The target is the tRNA modification GTPase MnmE from Bacteroidota, or possibly one domain of it.

Target sequence: MNQDTICAMATAQGGAIGLIRISGSNAIGIADNLFAPAGNDKNFKSQKPYTLTFGRIFSGEEMIDEVLVSLFRSPHSYTGEDSVEITCHGSPYIMQQIMQLLIVNGCRVARPGEYTQRAFLNGKMDLSQAEAVADLIASSSASMHRLAMRSCMICCMM

Starting minibinder sequence: DDASLEDIIDRVAEEFKDDDDMQRALEELRKLVEKRGKEAANRRFRAFLKENASALAELRRNYDERTAEAIALFFFYKSLKRQ

The two are predicted to dock like this:
Amino acid sequence: MNQDTICAMATAQGGAIGLIRISGSNAIGIADNLFAPAGNDKNFKSQKPYTLTFGRIFSGEEMIDEVLVSLFRSPHSYTGEDSVEITCHGSPYIMQQIMQLLIVNGCRVARPGEYTQRAFLNGKMDLSQAEAVADLIASSSASMHRLAMRSCMICCMM
Amino acid sequence: DDASLEDIIDRVAEEFKDDDDMQRALEELRKLVEKRGKEAANRRFRAFLKENASALAELRRNYDERTAEAIALFFFYKSLKRQ
């Protein structure tokens, strides 16, 4: 299935730490266009899942921030799609610049609940689980159980 | 919970001993801790953790404890460098 690639801020702007998530068939390719790993021997596309790679995000020749990036490959991700997480400085300027770069390079901003919808459609959760996440969002509490990645869904709805 | 900044640095250094970039960053962090004083650095680190509690909680949902600590130390180091 060829679904468009979405992105969202997973954390509020203004702190020292910002988290941006990307999900979809082009997630890894789009991130690869923007992210330069610090080590000369490292190839982002061959990075082991669930590991962190230090490097830099560029807009053309301009370095935007030093970041930590991890990737997740289908079906071993929250949504069941290829996914990338970028951890950057949480300033509004940095986070907005990275989001704009992702959009210009082919991402769409996720709609509320869209990560959950994709997870459900890809068989990563059943309807009861999807409804439980919606209830947690309504309660404004992030009391998580087996859904360690449920906060991704909550944050992208913001 | 009661672990000092130095204890967390040591735990992360051991976990990621084969990561040259992490080792270099931790070495620079150790130098800054010595320069500023251990008690002052620990106060700053606890304030940093409090200011970033929601982001850190988000990270712990995706990563194990050692990795989340490594990320926290990396951004703590960056926050000290910007002063």

Every structure described here, and every effect on binding, came from a calculation rather than an experiment.

The first variant carried the swap N52R, which was predicted to weaken binding greatly. In the starting design, N52 on the binder's third helix lay against the target loop residues A16 and I17 and hydrogen-bonded to the backbone of A16. The arginine variant could not be placed reliably on the target, so its contacts were unknown. A short amide can meet a backbone at close range, and arginine was probably too long to do the same.

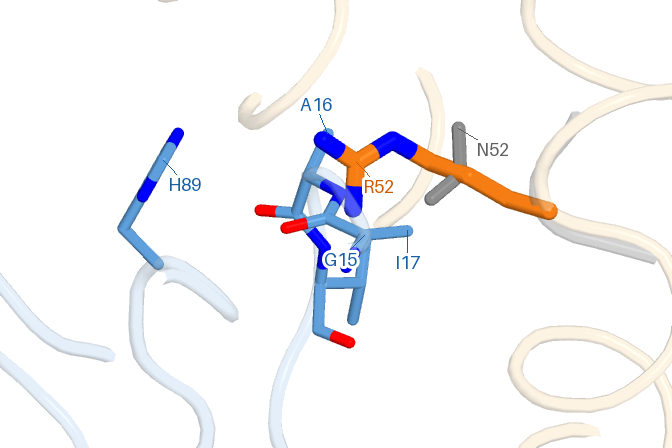
N52R near target G15, A16, I17 and H89, with the variant laid onto the earlier pose; in the close-ups, the old side chain is gray, the new one orange and target residues blue. Dashes in these pictures mark polar contacts in a single prediction; the text goes by what most predictions agree on, which may be fewer bonds.

When I71R and F75R were made together, predicted binding fell sharply. Both positions lay on the binder's fourth helix, where I71 had rested on target L52 and L68, and F75 on target I17, T87 and C88. No trustworthy arrangement of the complex emerged. Burying positive charges against this largely nonpolar surface would be costly, although the blame could not be divided between the swaps.

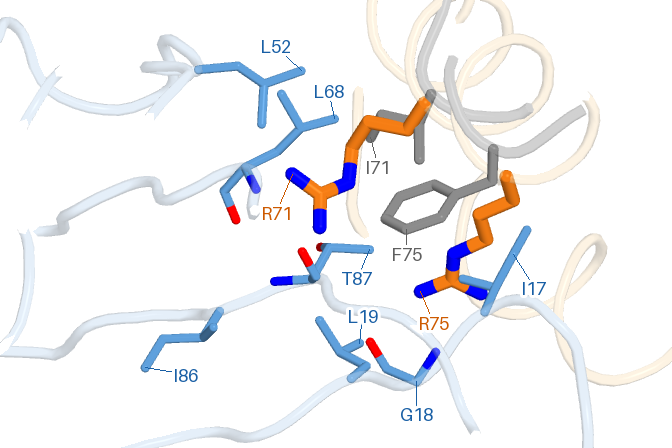
I71R and F75R, laid onto the earlier pose, with target residues including I17, L19, L52, L68 and T87.

With A55V, the binder appeared in the model to hold the target less tightly. A55, on the third helix, had touched target I17, and with valine the binder's position became uncertain. Valine branches close to the backbone, so it may have needed more room than the target loop allowed.

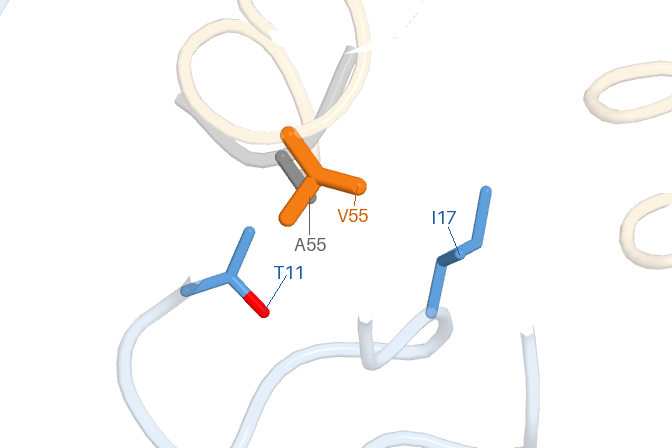
A55V beside target T11 and I17.

The swap R82E was expected to leave binding about the same. R82, in the binder's tail, had leaned on target H89, whereas glutamate found no lasting partner. Since the contact could be lost and the charge reversed with little effect, this arginine probably contributed little.

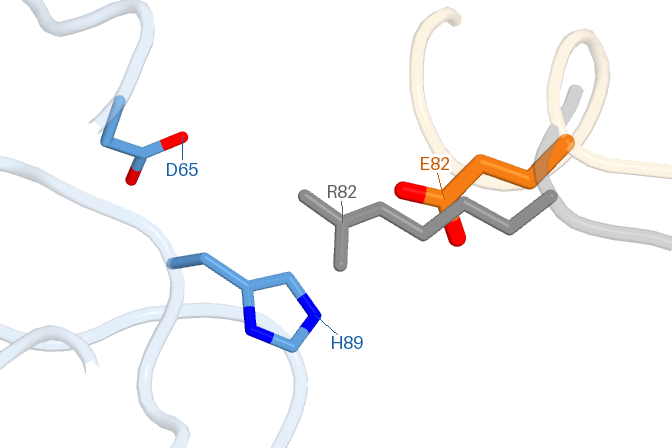
R82E with target D65 and H89.

When N62T was made, predicted binding went up. N62, at the end of the third helix, had hydrogen-bonded to E85 on a target strand, and threonine bonded to target R21 instead. Binder L59 also reached target I17, F75 reached H89, and K78 formed a salt bridge with E66, while binder Y63 lost its hydrogen bond to E85. The compact, still polar side chain may have let the binder settle more favorably. This variant became the best design so far.

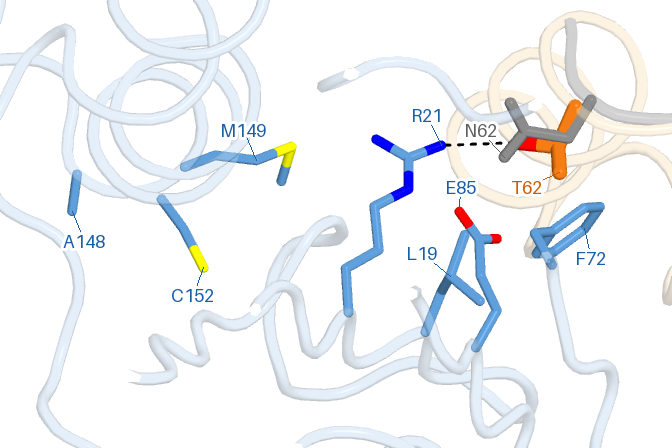
N62T with target residues including L19, R21, F72 and E85.

With Y63H added, the binder was predicted to grip the target much more tightly. Y63, in the loop between the third and fourth helices, had touched target L52 and S70 and hydrogen-bonded to S70. Histidine kept that bond and lay against target F72 in place of L52.

Along the third helix, A55 gained contact with target T11, and E58 with A10 and L19, although L59 left target I17 and T62 lost its bond to R21. A smaller ring that could still hydrogen-bond plausibly allowed this helix to seat better. The best design so far now held both N62T and Y63H.

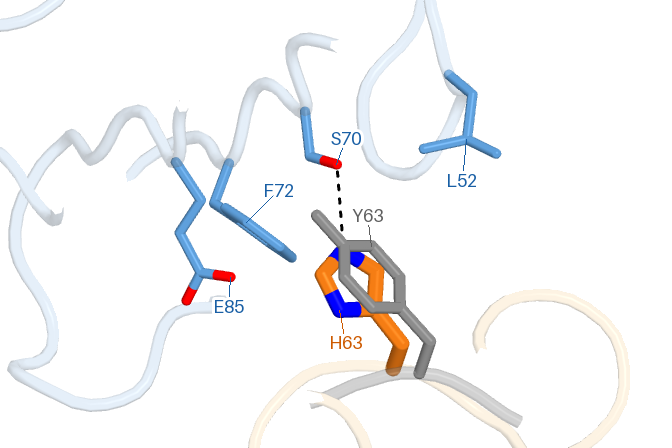
Y63H among target L52, S70, F72 and E85.

The swap E65K was predicted to make little difference to binding. Neither glutamate nor lysine at this position on the binder's fourth helix engaged the target consistently, which probably explained why reversing the charge was tolerated. The swap was not kept.

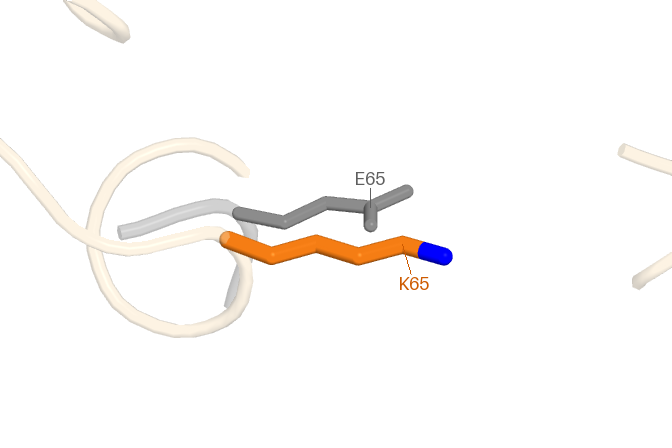
E65K, with no target residue close enough to be drawn.

When F48Y and K78L were made together, predicted binding went down. F48, on the third helix, had covered target A16 and I17, but tyrosine only grazed them, and binder L56 lost its contact with I17. On the fourth helix, K78 had only brushed target E66, and leucine just brushed H89. Either a looser hold on the target loop or the loss of a positive charge near acidic target residues could have been responsible.

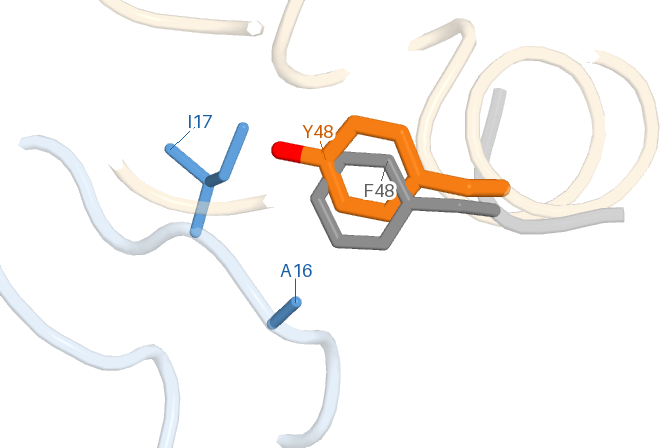
F48Y beside target A16 and I17.

With L5I, the modelled binder held the target about as tightly as before. This position on the first helix stayed clear of the target with either side chain, so exchanging one nonpolar residue for its isomer offered the interface nothing new.

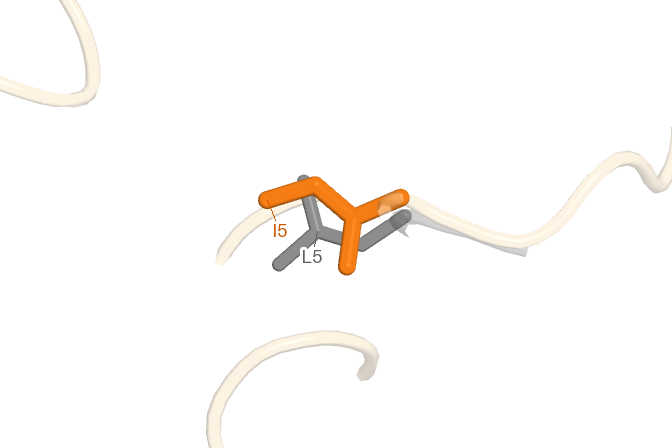
L5I, with no target residue near enough to show.

The pair E58L and K78R was predicted to weaken binding greatly. E58, on the third helix, had touched target A10, T11, L19 and M153, and held R21 through both a salt bridge and a backbone hydrogen bond. Leucine retained only A10 and L19. Binder A55 also left target T11, and H63 no longer pressed against S70.

Arginine at binder position 78 did form a salt bridge with target D65 and a hydrogen bond to the backbone of E66. The loss of the charge pair with target R21 therefore seemed the likelier cause, although the paired swaps could not establish it.

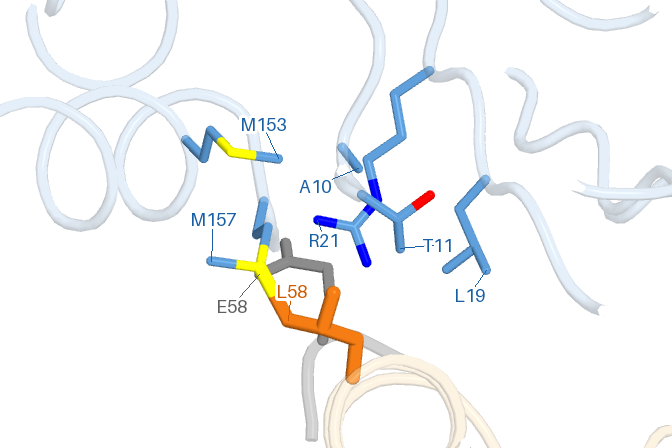
E58L with target residues including A10, T11, L19 and R21.

When F16Q was made, predicted binding stayed roughly where it was. Neither side chain at this first-helix position kept in touch with the target. Elsewhere, binder D21 met target F54, F75 met L68, and H63 left S70 to hydrogen-bond with E85. These shifts brought no clear net benefit, and F16 was retained.

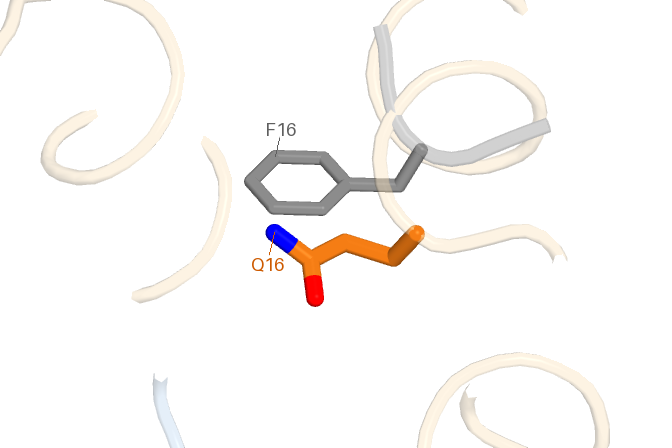
F16Q, with no target residue within drawing distance.

With E58W, the binder was predicted to hold the target far less tightly. The variant had no dependable placement, so the contacts of tryptophan could not be read. It could not have reproduced the salt bridge to target R21, and its bulk may have crowded A10 and L19. Together with the leucine variant, this suggested that the site favored a negative charge over added nonpolar surface.

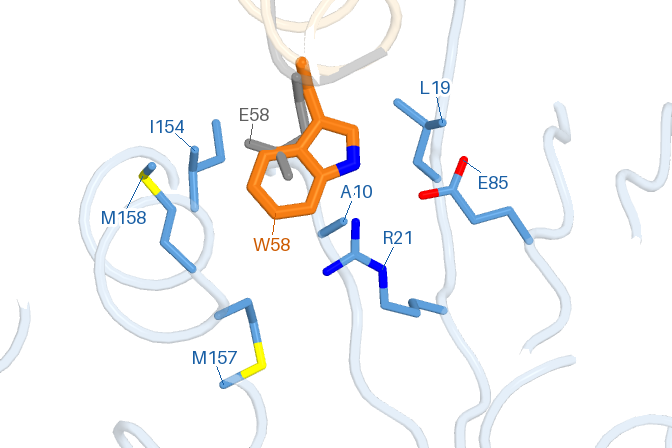
E58W with target residues including A10, L19, R21 and E85.

The combination of T62L and K78R was expected to weaken binding severely. In the best design so far, T62 lay against target E85 and hydrogen-bonded to it, while K78 made only glancing contact with target E66. The variant's position on the target was unresolved. Leucine would have put a larger side chain, unable to hydrogen-bond, beside a carboxylate. However, K78R was never tested alone and was present in both this variant and the E58L one, so it too remained suspect.

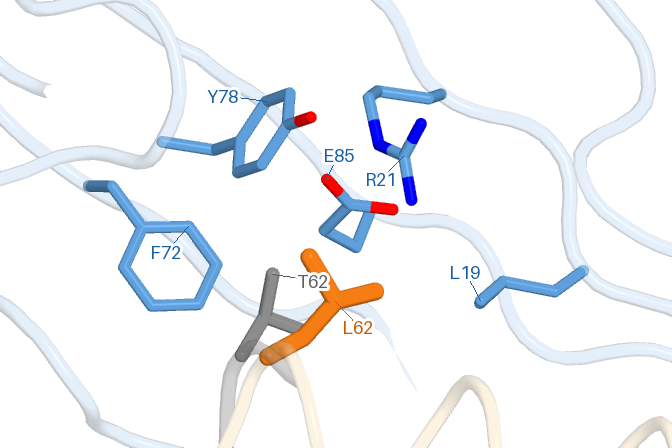
T62L among target L19, R21, F72, Y78 and E85.

When I71Y was made, predicted binding dropped. Tyrosine kept the contacts of isoleucine with target L52, L68 and T87 and added a hydrogen bond to S70. Binder H63, meanwhile, gave up S70 and bonded to target E85. That shift had been harmless with F16Q, so the contacts did not readily explain the decline. The large ring may simply have fitted this patch less well, despite its new hydrogen bond.

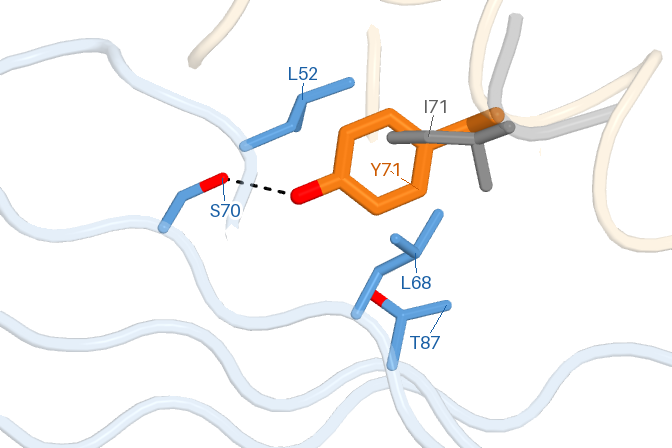
I71Y against target L52, L68, S70 and T87.

With F48Y and A55G together, the binder appeared in the model to bind about as tightly as before. Tyrosine kept target A16 but lost I17, and glycine only skimmed T11, where alanine had touched both T11 and I17. Binder N52 lost its contact and backbone bond with target I17, and E58 lost its backbone bond to R21. The contacts did not explain why these losses cost so little. The result did hint that K78L had mattered in the earlier F48Y variant, unless glycine was compensating here. Neither swap was kept.

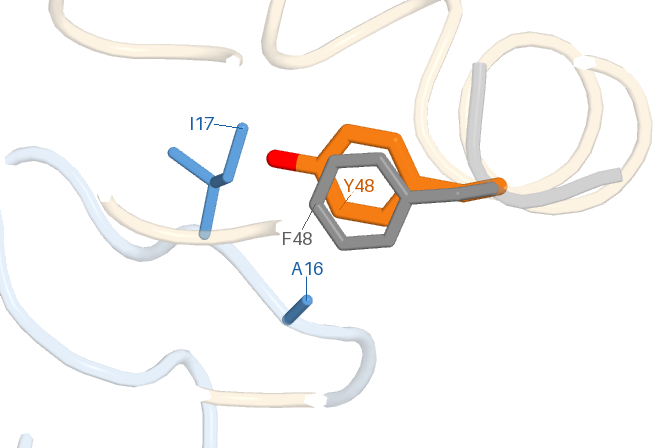
F48Y next to target A16 and I17.

The pair A25M and F75H was predicted to strengthen binding. On the binder's second helix, A25 had not reached the target, whereas methionine extended to target F54. Histidine at position 75 preserved the contacts of phenylalanine with target I17, T87 and C88, lost H89, and added a hydrogen bond to T87. Binder F16 also met target L52, D21 met F54, and H63 moved from S70 to bond with E85.

Methionine offered a flexible nonpolar partner for an aromatic ring, and histidine supplied a polar atom for a threonine while remaining flat. Either or both could have produced the gain, and both were carried into the best design so far.

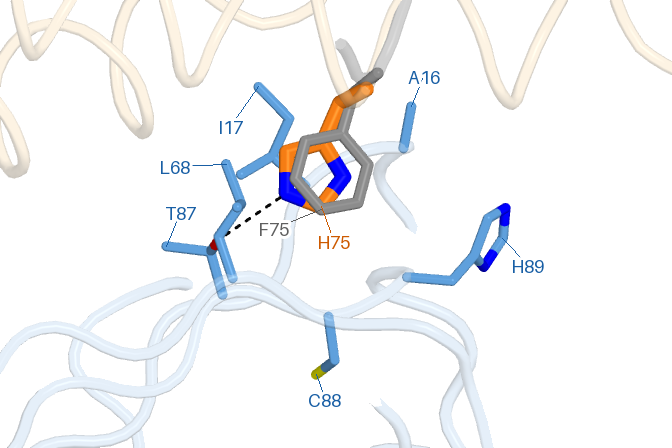
F75H with target residues including I17, T87, C88 and H89.

When H63K was made, predicted binding fell steeply. H63 had lain against target F72 and hydrogen-bonded to E85. With lysine, the binder adopted a different pose, in which K63 formed a salt bridge with target D65 and bonded to the backbone of E66. A flexible, charged chain apparently could not replace the ring at its original site, and the new bonds belonged to a less favorable arrangement.

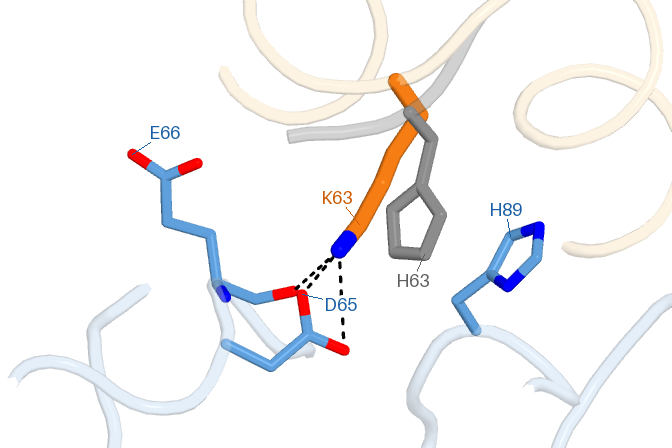
H63K with target D65, E66 and H89, with the earlier binder laid onto the new pose.

With L56A, the binder was expected to hold the target about as tightly as before. L56, on the third helix, had touched target I17, which alanine did not reach, and binder R82 gained a hydrogen bond to target H89. Other binder residues surrounded I17, perhaps making this leucine dispensable. The swap was not adopted.

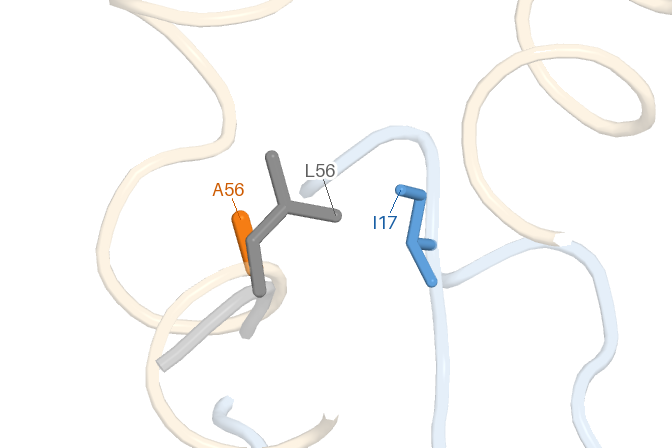
L56A beside target I17.

The best design overall carried A25M, N62T, Y63H and F75H. It was predicted to bind much more strongly than the starting design, and its interface was modelled with confidence.

Final sequence: DDASLEDIIDRVAEEFKDDDDMQRMLEELRKLVEKRGKEAANRRFRAFLKENASALAELRRTHDERTAEAIALFHFYKSLKRQ

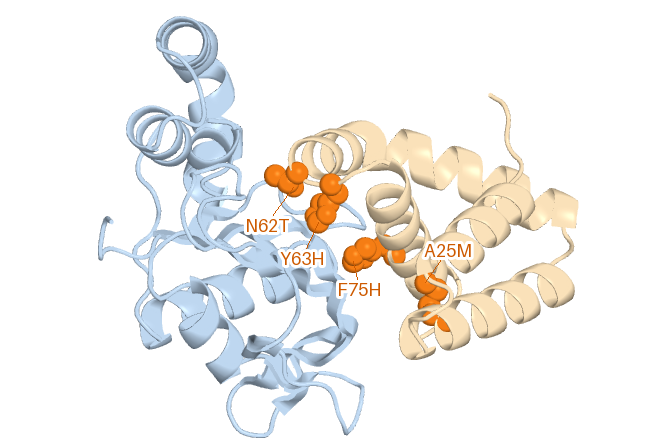
The whole final complex, with the target pale blue, the binder pale orange and the side chains that differ from the start as orange spheres.

The predictions favored a binder that fitted closely around the target's A16 and I17 loop, with a short amide at binder position 52 to meet the backbone and a small residue at 55. Across the nonpolar strand surface of target L52, F54 and L68, they favored isoleucine at binder position 71, with F74 alongside it, although F74 was never varied. Methionine at 25, reaching target F54, and histidine at 75, bonding to target T87, were favored as a pair.

Near target R21, E85 and F72, the predictions favored specific polar partners: glutamate at binder position 58, threonine at 62 and histidine at 63. Lysine at 78, facing target D65 and E66, was worth retaining, though it was never changed alone. Binder positions 5, 16, 56, 65 and 82 tolerated the swaps tried. The changes to avoid were added bulk at 52, 55 or 71, loss of the acid at 58, lysine at 63 and arginines at 71 and 75 together, with leucine at 62 also doubtful.